The target is the bacterial twitching motility protein PilT.

Target sequence: MKLLLDTHTFLWLDGSPEQLSPVALSACEESGNQLYLSVVSAWEIQIKHQINRLQLDVPLDKMIQGQRFTNDLNILSVELHHIYMLQQLPLHHNDPFDRLLIAQAKAEHMQLVSADGRFEPYLVDVIW

Starting binder sequence: AEEVRRKLRRFKRAVRERSPTAGRDLVRLARAIAEADLTDDQRFFAQREGENFLRMLLAQLAQ

Folding the sequences together gives this model.
Amino acid sequence: MKLLLDTHTFLWLDGSPEQLSPVALSACEESGNQLYLSVVSAWEIQIKHQINRLQLDVPLDKMIQGQRFTNDLNILSVELHHIYMLQQLPLHHNDPFDRLLIAQAKAEHMQLVSADGRFEPYLVDVIW
Amino acid sequence: AEEVRRKLRRFKRAVRERSPTAGRDLVRLARAIAEADLTDDQRFFAQREGENFLRMLLAQLAQ
């Protein structure tokens, strides 16, 4: 399966895997699954760190390099067809990072790994 | 490097599944990290990931 991590899931996988549900952790560690982090989530992390809304124990580039080494993490770029998918999303009051992440999951036929129940109305496949 | 990644996956699985082999798998991982031809960064990444799951193991054993 192709798994798209949300921002919190990535941060927990990297530094606090006990915060993942047993189902989410098992899915992320399964060798048959392909893990993805969106550049949108990397951008969100960088912004929040620079404005002191997020503490990092190692620099973001080392977090990503480490997960590429230990968990074969793949990075998902933003493509125009992801942006166009936003036109098909219902207008709910979510932050723009979440909306684009949902669009990418739908466009790329990925399962989203997230504890956030707010994704349910978008009818995207969510693992937790 | 591939040997370390393989041992790491095995140890992590043992912790997730609460396997009685988790202690043995940790020792094998530590040996693989020490013996492998890794860059400094690769060694740091393997050790950091192993420590995350060691903390999980220790929490399980304290219950």

However plausible they look, the structures and binding effects described here are all computed predictions, not measurements.

The first mutant, R48N+E49N+N52I+F53M, changes a stretch of the binder's third helix, and computed binding goes down sharply from the starting design, our initial baseline. In that design Arg48 forms salt bridges with target Asp14 and Asp57, Glu49 hydrogen-bonds to target Asn71, Asn52 bonds to the backbone of target Asp14, and Phe53 lies against target Pro17 and Leu25. The mutant cannot be placed reliably on PilT, so there are no new contacts to read. Removing charge pairing, hydrogen bonding and an aromatic ring together is probably too much, but no single mutation can be blamed.

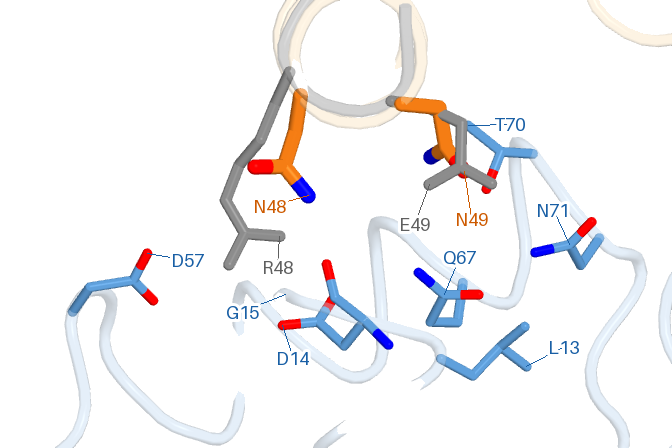
R48N and E49N, overlaid on the baseline pose near target Asp14, Asp57, Thr70 and Asn71, with old side chains in gray, new ones in orange and target residues in blue. The close-ups each come from a single predicted structure, whose polar contacts are dashed; only those that persist from model to model count as bonds in the text.

F45L, also in helix 3, is predicted to be strongly deleterious. The ring of binder Phe45 rests on a target helix, across Lys62, Gln65, Gly66 and Phe69, and with leucine the model finds no convincing complex. A glycine leaves a shallow hollow on a helix surface that a flat ring can cover well. Leucine is hydrophobic too, but presumably lacks the reach and shape for it. Phe45 stays.

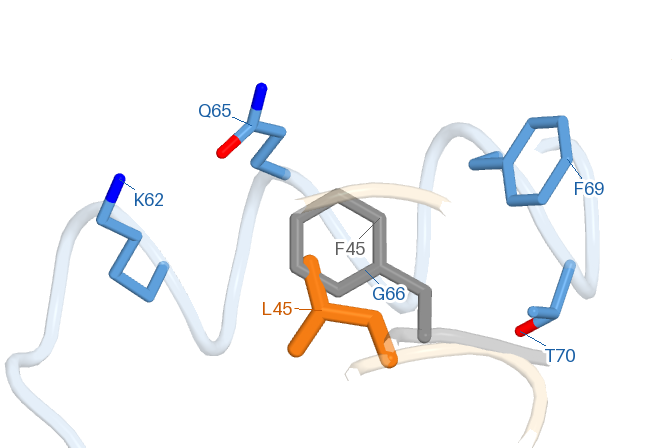
F45L beside target Lys62, Gln65, Gly66, Phe69 and Thr70.

With F53Y, about two turns further along the same helix, computed binding goes up. Phenylalanine touches target Pro17 and Leu25; tyrosine keeps Pro17, trades Leu25 for Glu29, and hydrogen-bonds to that glutamate. The surroundings adjust as well. Binder Arg16 gains a salt bridge to target Glu29 and both packing and a hydrogen bond with target Ser26, while binder Glu49 no longer sits close to the like charge of Glu29. In exchange, binder Lys12 loses its salt bridge to Glu29, and binder Arg48 its hydrogen bond to the target Asp14 backbone. A ring with a polar tip seems to suit this border between nonpolar surface and an acid. F53Y becomes the baseline.

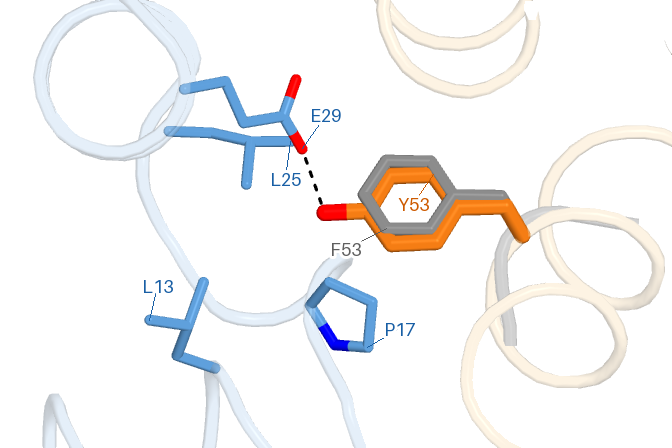
F53Y among target Leu13, Pro17, Leu25 and Glu29.

R13G, in helix 1, is predicted to be neutral. Binder Arg13 only grazes target Glu29, and glycine makes no lasting contact. The hydrogen bond from binder Arg16 to target Ser26 disappears at no evident cost. Although glycine generally weakens helices, it is tolerated here, which suggests that the arginine contributes little. The mutation is not carried forward.

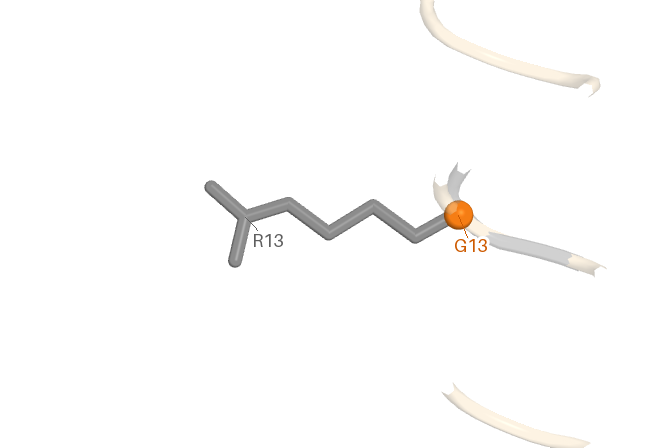
R13G, with no target residue near enough to be drawn.

Computed binding goes down with R55L, toward the end of helix 3. Binder Arg55 donates a hydrogen bond to the backbone of target Gly15, whereas the shorter leucine side chain has no donor and finds no steady partner. The likely cost is the loss of that bond with no packing to replace it, and the baseline keeps its arginine.

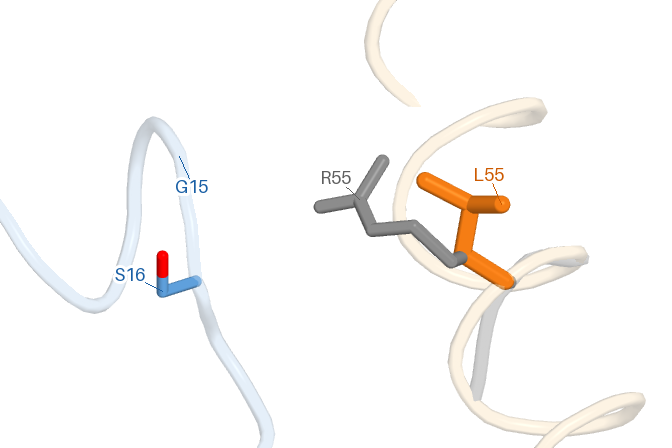
R55L near target Gly15 and Ser16.

The mutant K12R+D41L+F45V+Y53A spans helices 1 and 3 and is predicted to be highly deleterious. In the baseline, Lys12 leans on target Glu29 and hydrogen-bonds to target Asn71, Asp41 pairs with target Lys62, Phe45 covers the patch around target Gly66, and Tyr53 reaches target Pro17 and Glu29. No trustworthy binding mode emerges for the mutant. Given the result with F45L, shrinking Phe45 to valine could be enough by itself, though the four mutations cannot be separated here. None is kept.

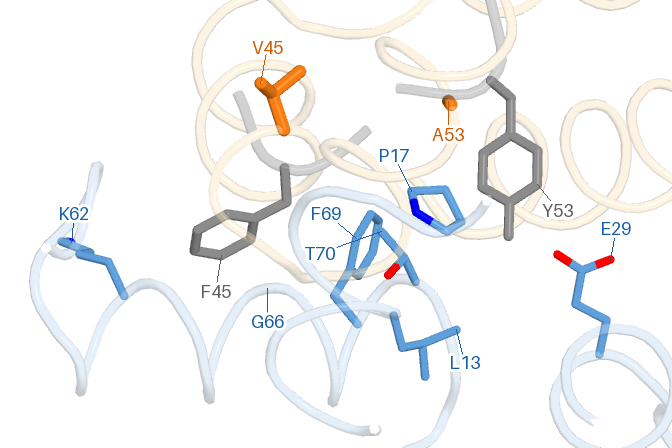
F45V and Y53A superimposed on the baseline pose, with target Pro17, Glu29, Lys62, Gly66 and Phe69 among the residues shown.

R16N changes helix 1, and computed binding goes down. Binder Arg16 stretches over target Leu25 and Ser26, hydrogen-bonding to the serine and forming a salt bridge with target Glu29. Asparagine retains only the contact with Leu25. Binder Lys12 also stops resting against Glu29, and a new salt bridge between binder Arg9 and target Asp72 does not make up the difference. A short polar side chain appears to cover too little of this target helix, and the baseline is unchanged.

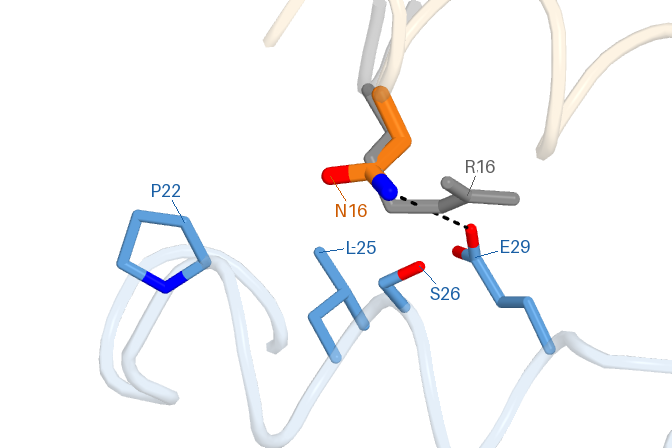
R16N facing target Pro22, Leu25, Ser26 and Glu29.

For M56N, near the end of helix 3, the prediction is strongly deleterious. Binder Met56 lies against target Pro17 and Glu18, and once it becomes asparagine the binder has no well-defined position on PilT. Methionine is long, flexible and nonpolar, so it can mold itself to a proline ring. A short amide that prefers water probably cannot do the same job. Met56 is retained.

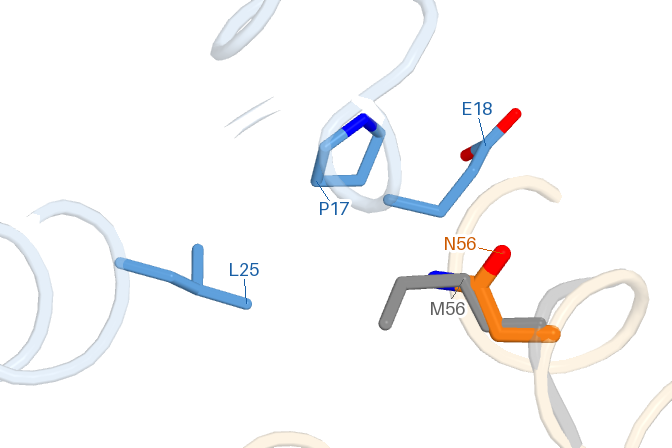
M56N next to target Pro17, Glu18 and Leu25.

F44I, early in helix 3, sends computed binding a long way down. Binder Phe44 contacts Val58 in a target loop, while isoleucine makes no stable contact with the target. One turn away, binder Arg48 loses its salt bridge to target Asp57, although it regains the hydrogen bond to the target Asp14 backbone, and binder Lys12 loses its packing with target Glu29. The shorter, branched side chain seems unable to reach the loop, which may also loosen the neighboring charge pair. Phe44 remains in the baseline.

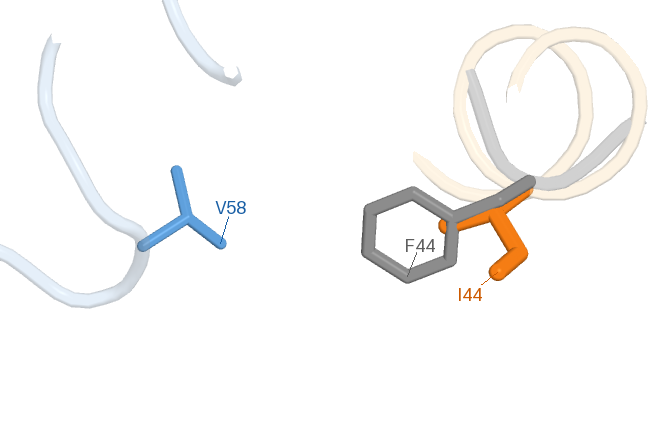
F44I opposite target Val58.

R16I, back in helix 1, is predicted to be beneficial. Isoleucine gives up the arginine's contacts with target Ser26 and its salt bridge to target Glu29, and instead sits against target Leu25 and Glu29. Other binder residues take over the charge pairing: Lys12 bridges to Glu29, and Arg9 to both Glu29 and target Asp72. Binder Tyr53 stops packing against Glu29 but keeps its hydrogen bond. Taken with R16N, this suggests that position 16 mainly needs nonpolar surface, which isoleucine supplies well, the stem of arginine in part, and asparagine poorly. R16I joins F53Y in the baseline.

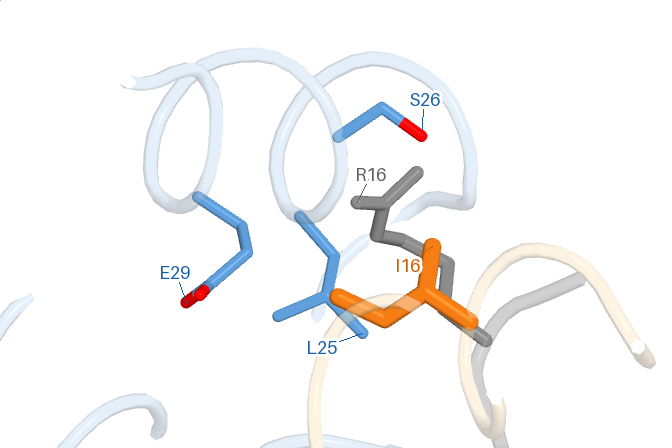
R16I alongside target Leu25, Ser26 and Glu29.

Computed binding is essentially unchanged by R28L, in helix 2. Neither arginine nor leucine at this binder position engages PilT in any steady way, and the contacts elsewhere stay as they are. That fits a position outside the binding face, and the mutation is left behind.

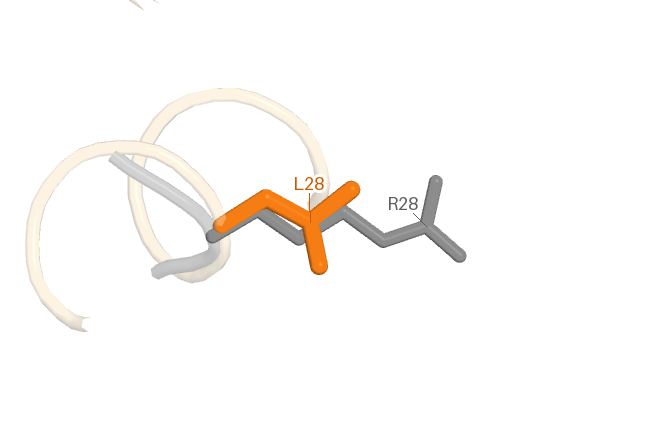
R28L, with no target residue within drawing distance.

F44I is now made on the baseline carrying Ile16, where it is predicted to be severely deleterious. Binder Phe44 again starts out against target Val58, and this time the mutant yields no dependable complex at all. A large loss in both backgrounds argues that this modest-looking contact matters, and that hydrophobicity without the ring's size or shape is insufficient. The phenylalanine stays.

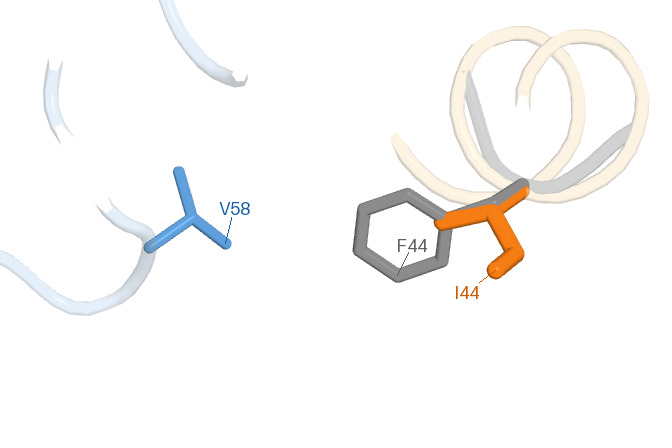
F44I laid onto the baseline pose, beside target Val58.

With F45W+R48L+E49H+M56A, all in helix 3, computed binding goes down steeply. The baseline has Phe45 on the patch around target Gly66, Arg48 paired with target Asp14 and Asp57, Glu49 against target Thr70 and bonded to Asn71, and Met56 on target Pro17, Glu18 and Leu25. The mutant's placement is too uncertain to assign contacts. Tryptophan may be too bulky, leucine cannot pair with the aspartates, histidine changes the hydrogen bonding, and alanine removes most of the methionine's surface, but their shares of the loss are unknown. The baseline stands.

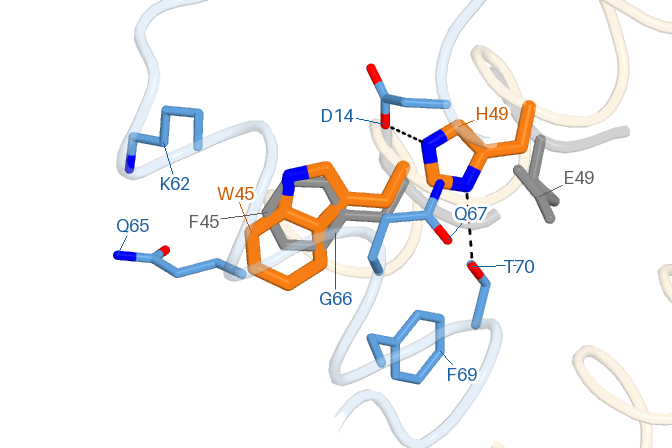
F45W and E49H, with target Asp14, Lys62, Gly66, Gln67, Phe69 and Thr70 among the residues drawn.

R9K+R13L+V27A+L57Y touches all three helices and is predicted to be beneficial. In helix 1, binder Arg9 forms salt bridges with target Glu29 and Asp72. Lysine keeps the one to Glu29, drops Asp72, and adds hydrogen bonds to the Glu29 backbone and to target Asn71. Binder Leu13 settles against Glu29, which Arg13 only brushes. Binder positions 27, in helix 2, and 57, in helix 3, have no persistent target contact before or after. A closer fit around Glu29 is a reasonable explanation, but no mutation is tested alone, and effects on the binder's own fold could contribute. All four enter the baseline.

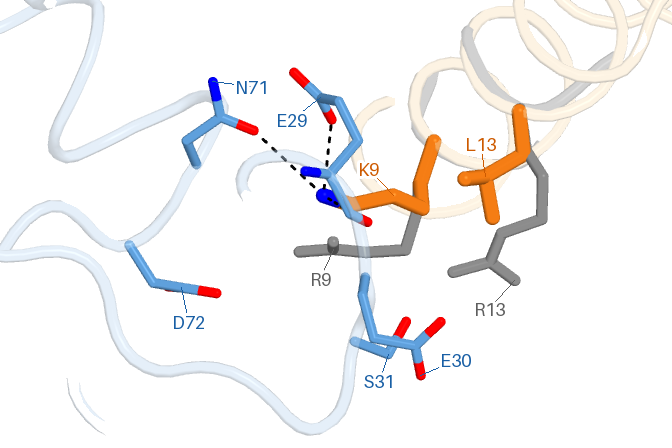
R9K and R13L near target Glu29, Glu30, Ser31, Asn71 and Asp72.

L8T, in helix 1, brings computed binding down. Binder Leu8 rests on target Thr70, and threonine fails to hold that contact, presumably because it is shorter and more polar. Binder Arg48 recovers its hydrogen bond to the backbone of target Asp14, but this does not offset the loss. Leu8 is kept.

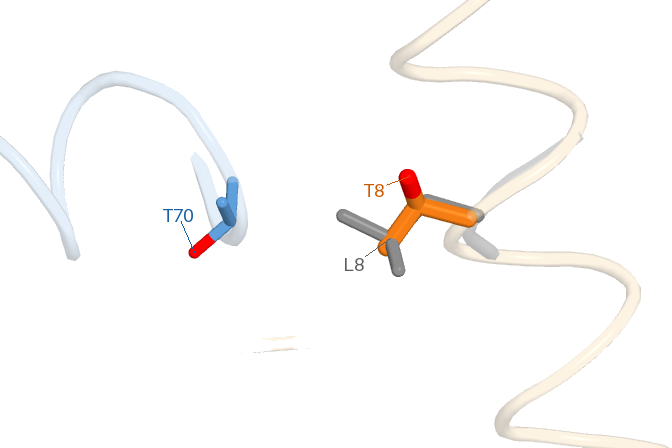
L8T across from target Thr70.

At the same position, L8Y is predicted to be strongly deleterious. Tyrosine also loses the leucine's contact with target Thr70, and binder Tyr53 loses its hydrogen bond to target Glu29. The large ring may fit poorly and disturb how the binder's helices sit, although the contacts alone do not explain the size of the drop. With a smaller and a larger polar replacement both faring worse, a medium aliphatic side chain looks best suited, and the baseline keeps Leu8.

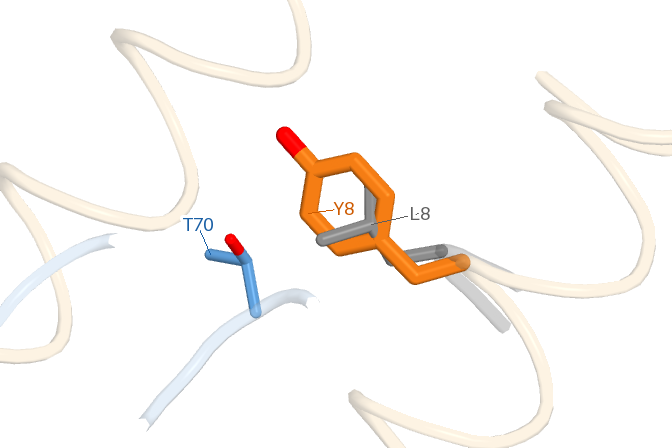
L8Y across from target Thr70.

The best design overall is therefore R9K+R13L+R16I+V27A+F53Y+L57Y. Its computed binding is far above that of the starting design, and its interface is predicted with confidence.

Final binder sequence: AEEVRRKLKRFKLAVIERSPTAGRDLARLARAIAEADLTDDQRFFAQREGENYLRMYLAQLAQ

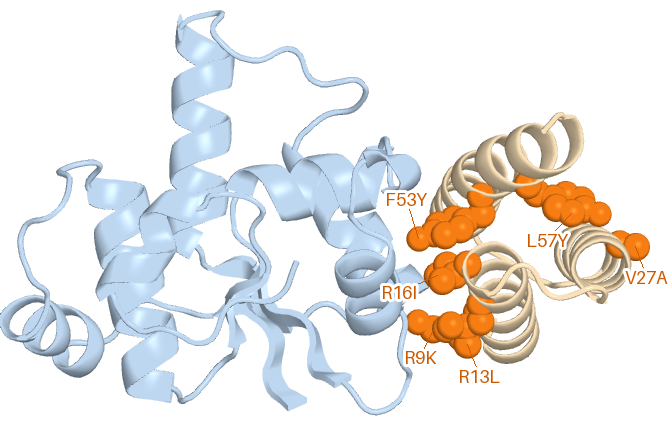
The whole final complex, with PilT in pale blue, the binder in pale orange and the side chains that differ from the start as orange spheres.

The predictions favor a binder that meets PilT with helices 1 and 3, using well-fitted nonpolar side chains bordered by polar ones. On helix 3, single mutations support phenylalanine at position 44 against target Val58, phenylalanine at 45 over target Gly66 and Phe69, and methionine at 56 on target Pro17 and Glu18. They also support tyrosine at 53, linking target Pro17 and Glu29, and arginine at 55, reaching the backbone of target Gly15. Binder Asp41, Arg48, Glu49 and Asn52 supply polar contacts to target Lys62, Asp14 and Asn71, but they change only in combination, so their individual importance is less certain.

On helix 1, the predictions favor leucine at position 8 against target Thr70 and isoleucine at 16 against target Leu25. Target Glu29 is surrounded in the best design by both positive charge, from binder Lys9 and Lys12, and aliphatic surface, from binder Leu13 and Ile16. The changes they disfavor are trading the rings at 44 and 45 for smaller aliphatic groups, putting short polar residues at 8, 16 or 56, placing a bulky tyrosine at 8, and removing the hydrogen-bond donor at 55.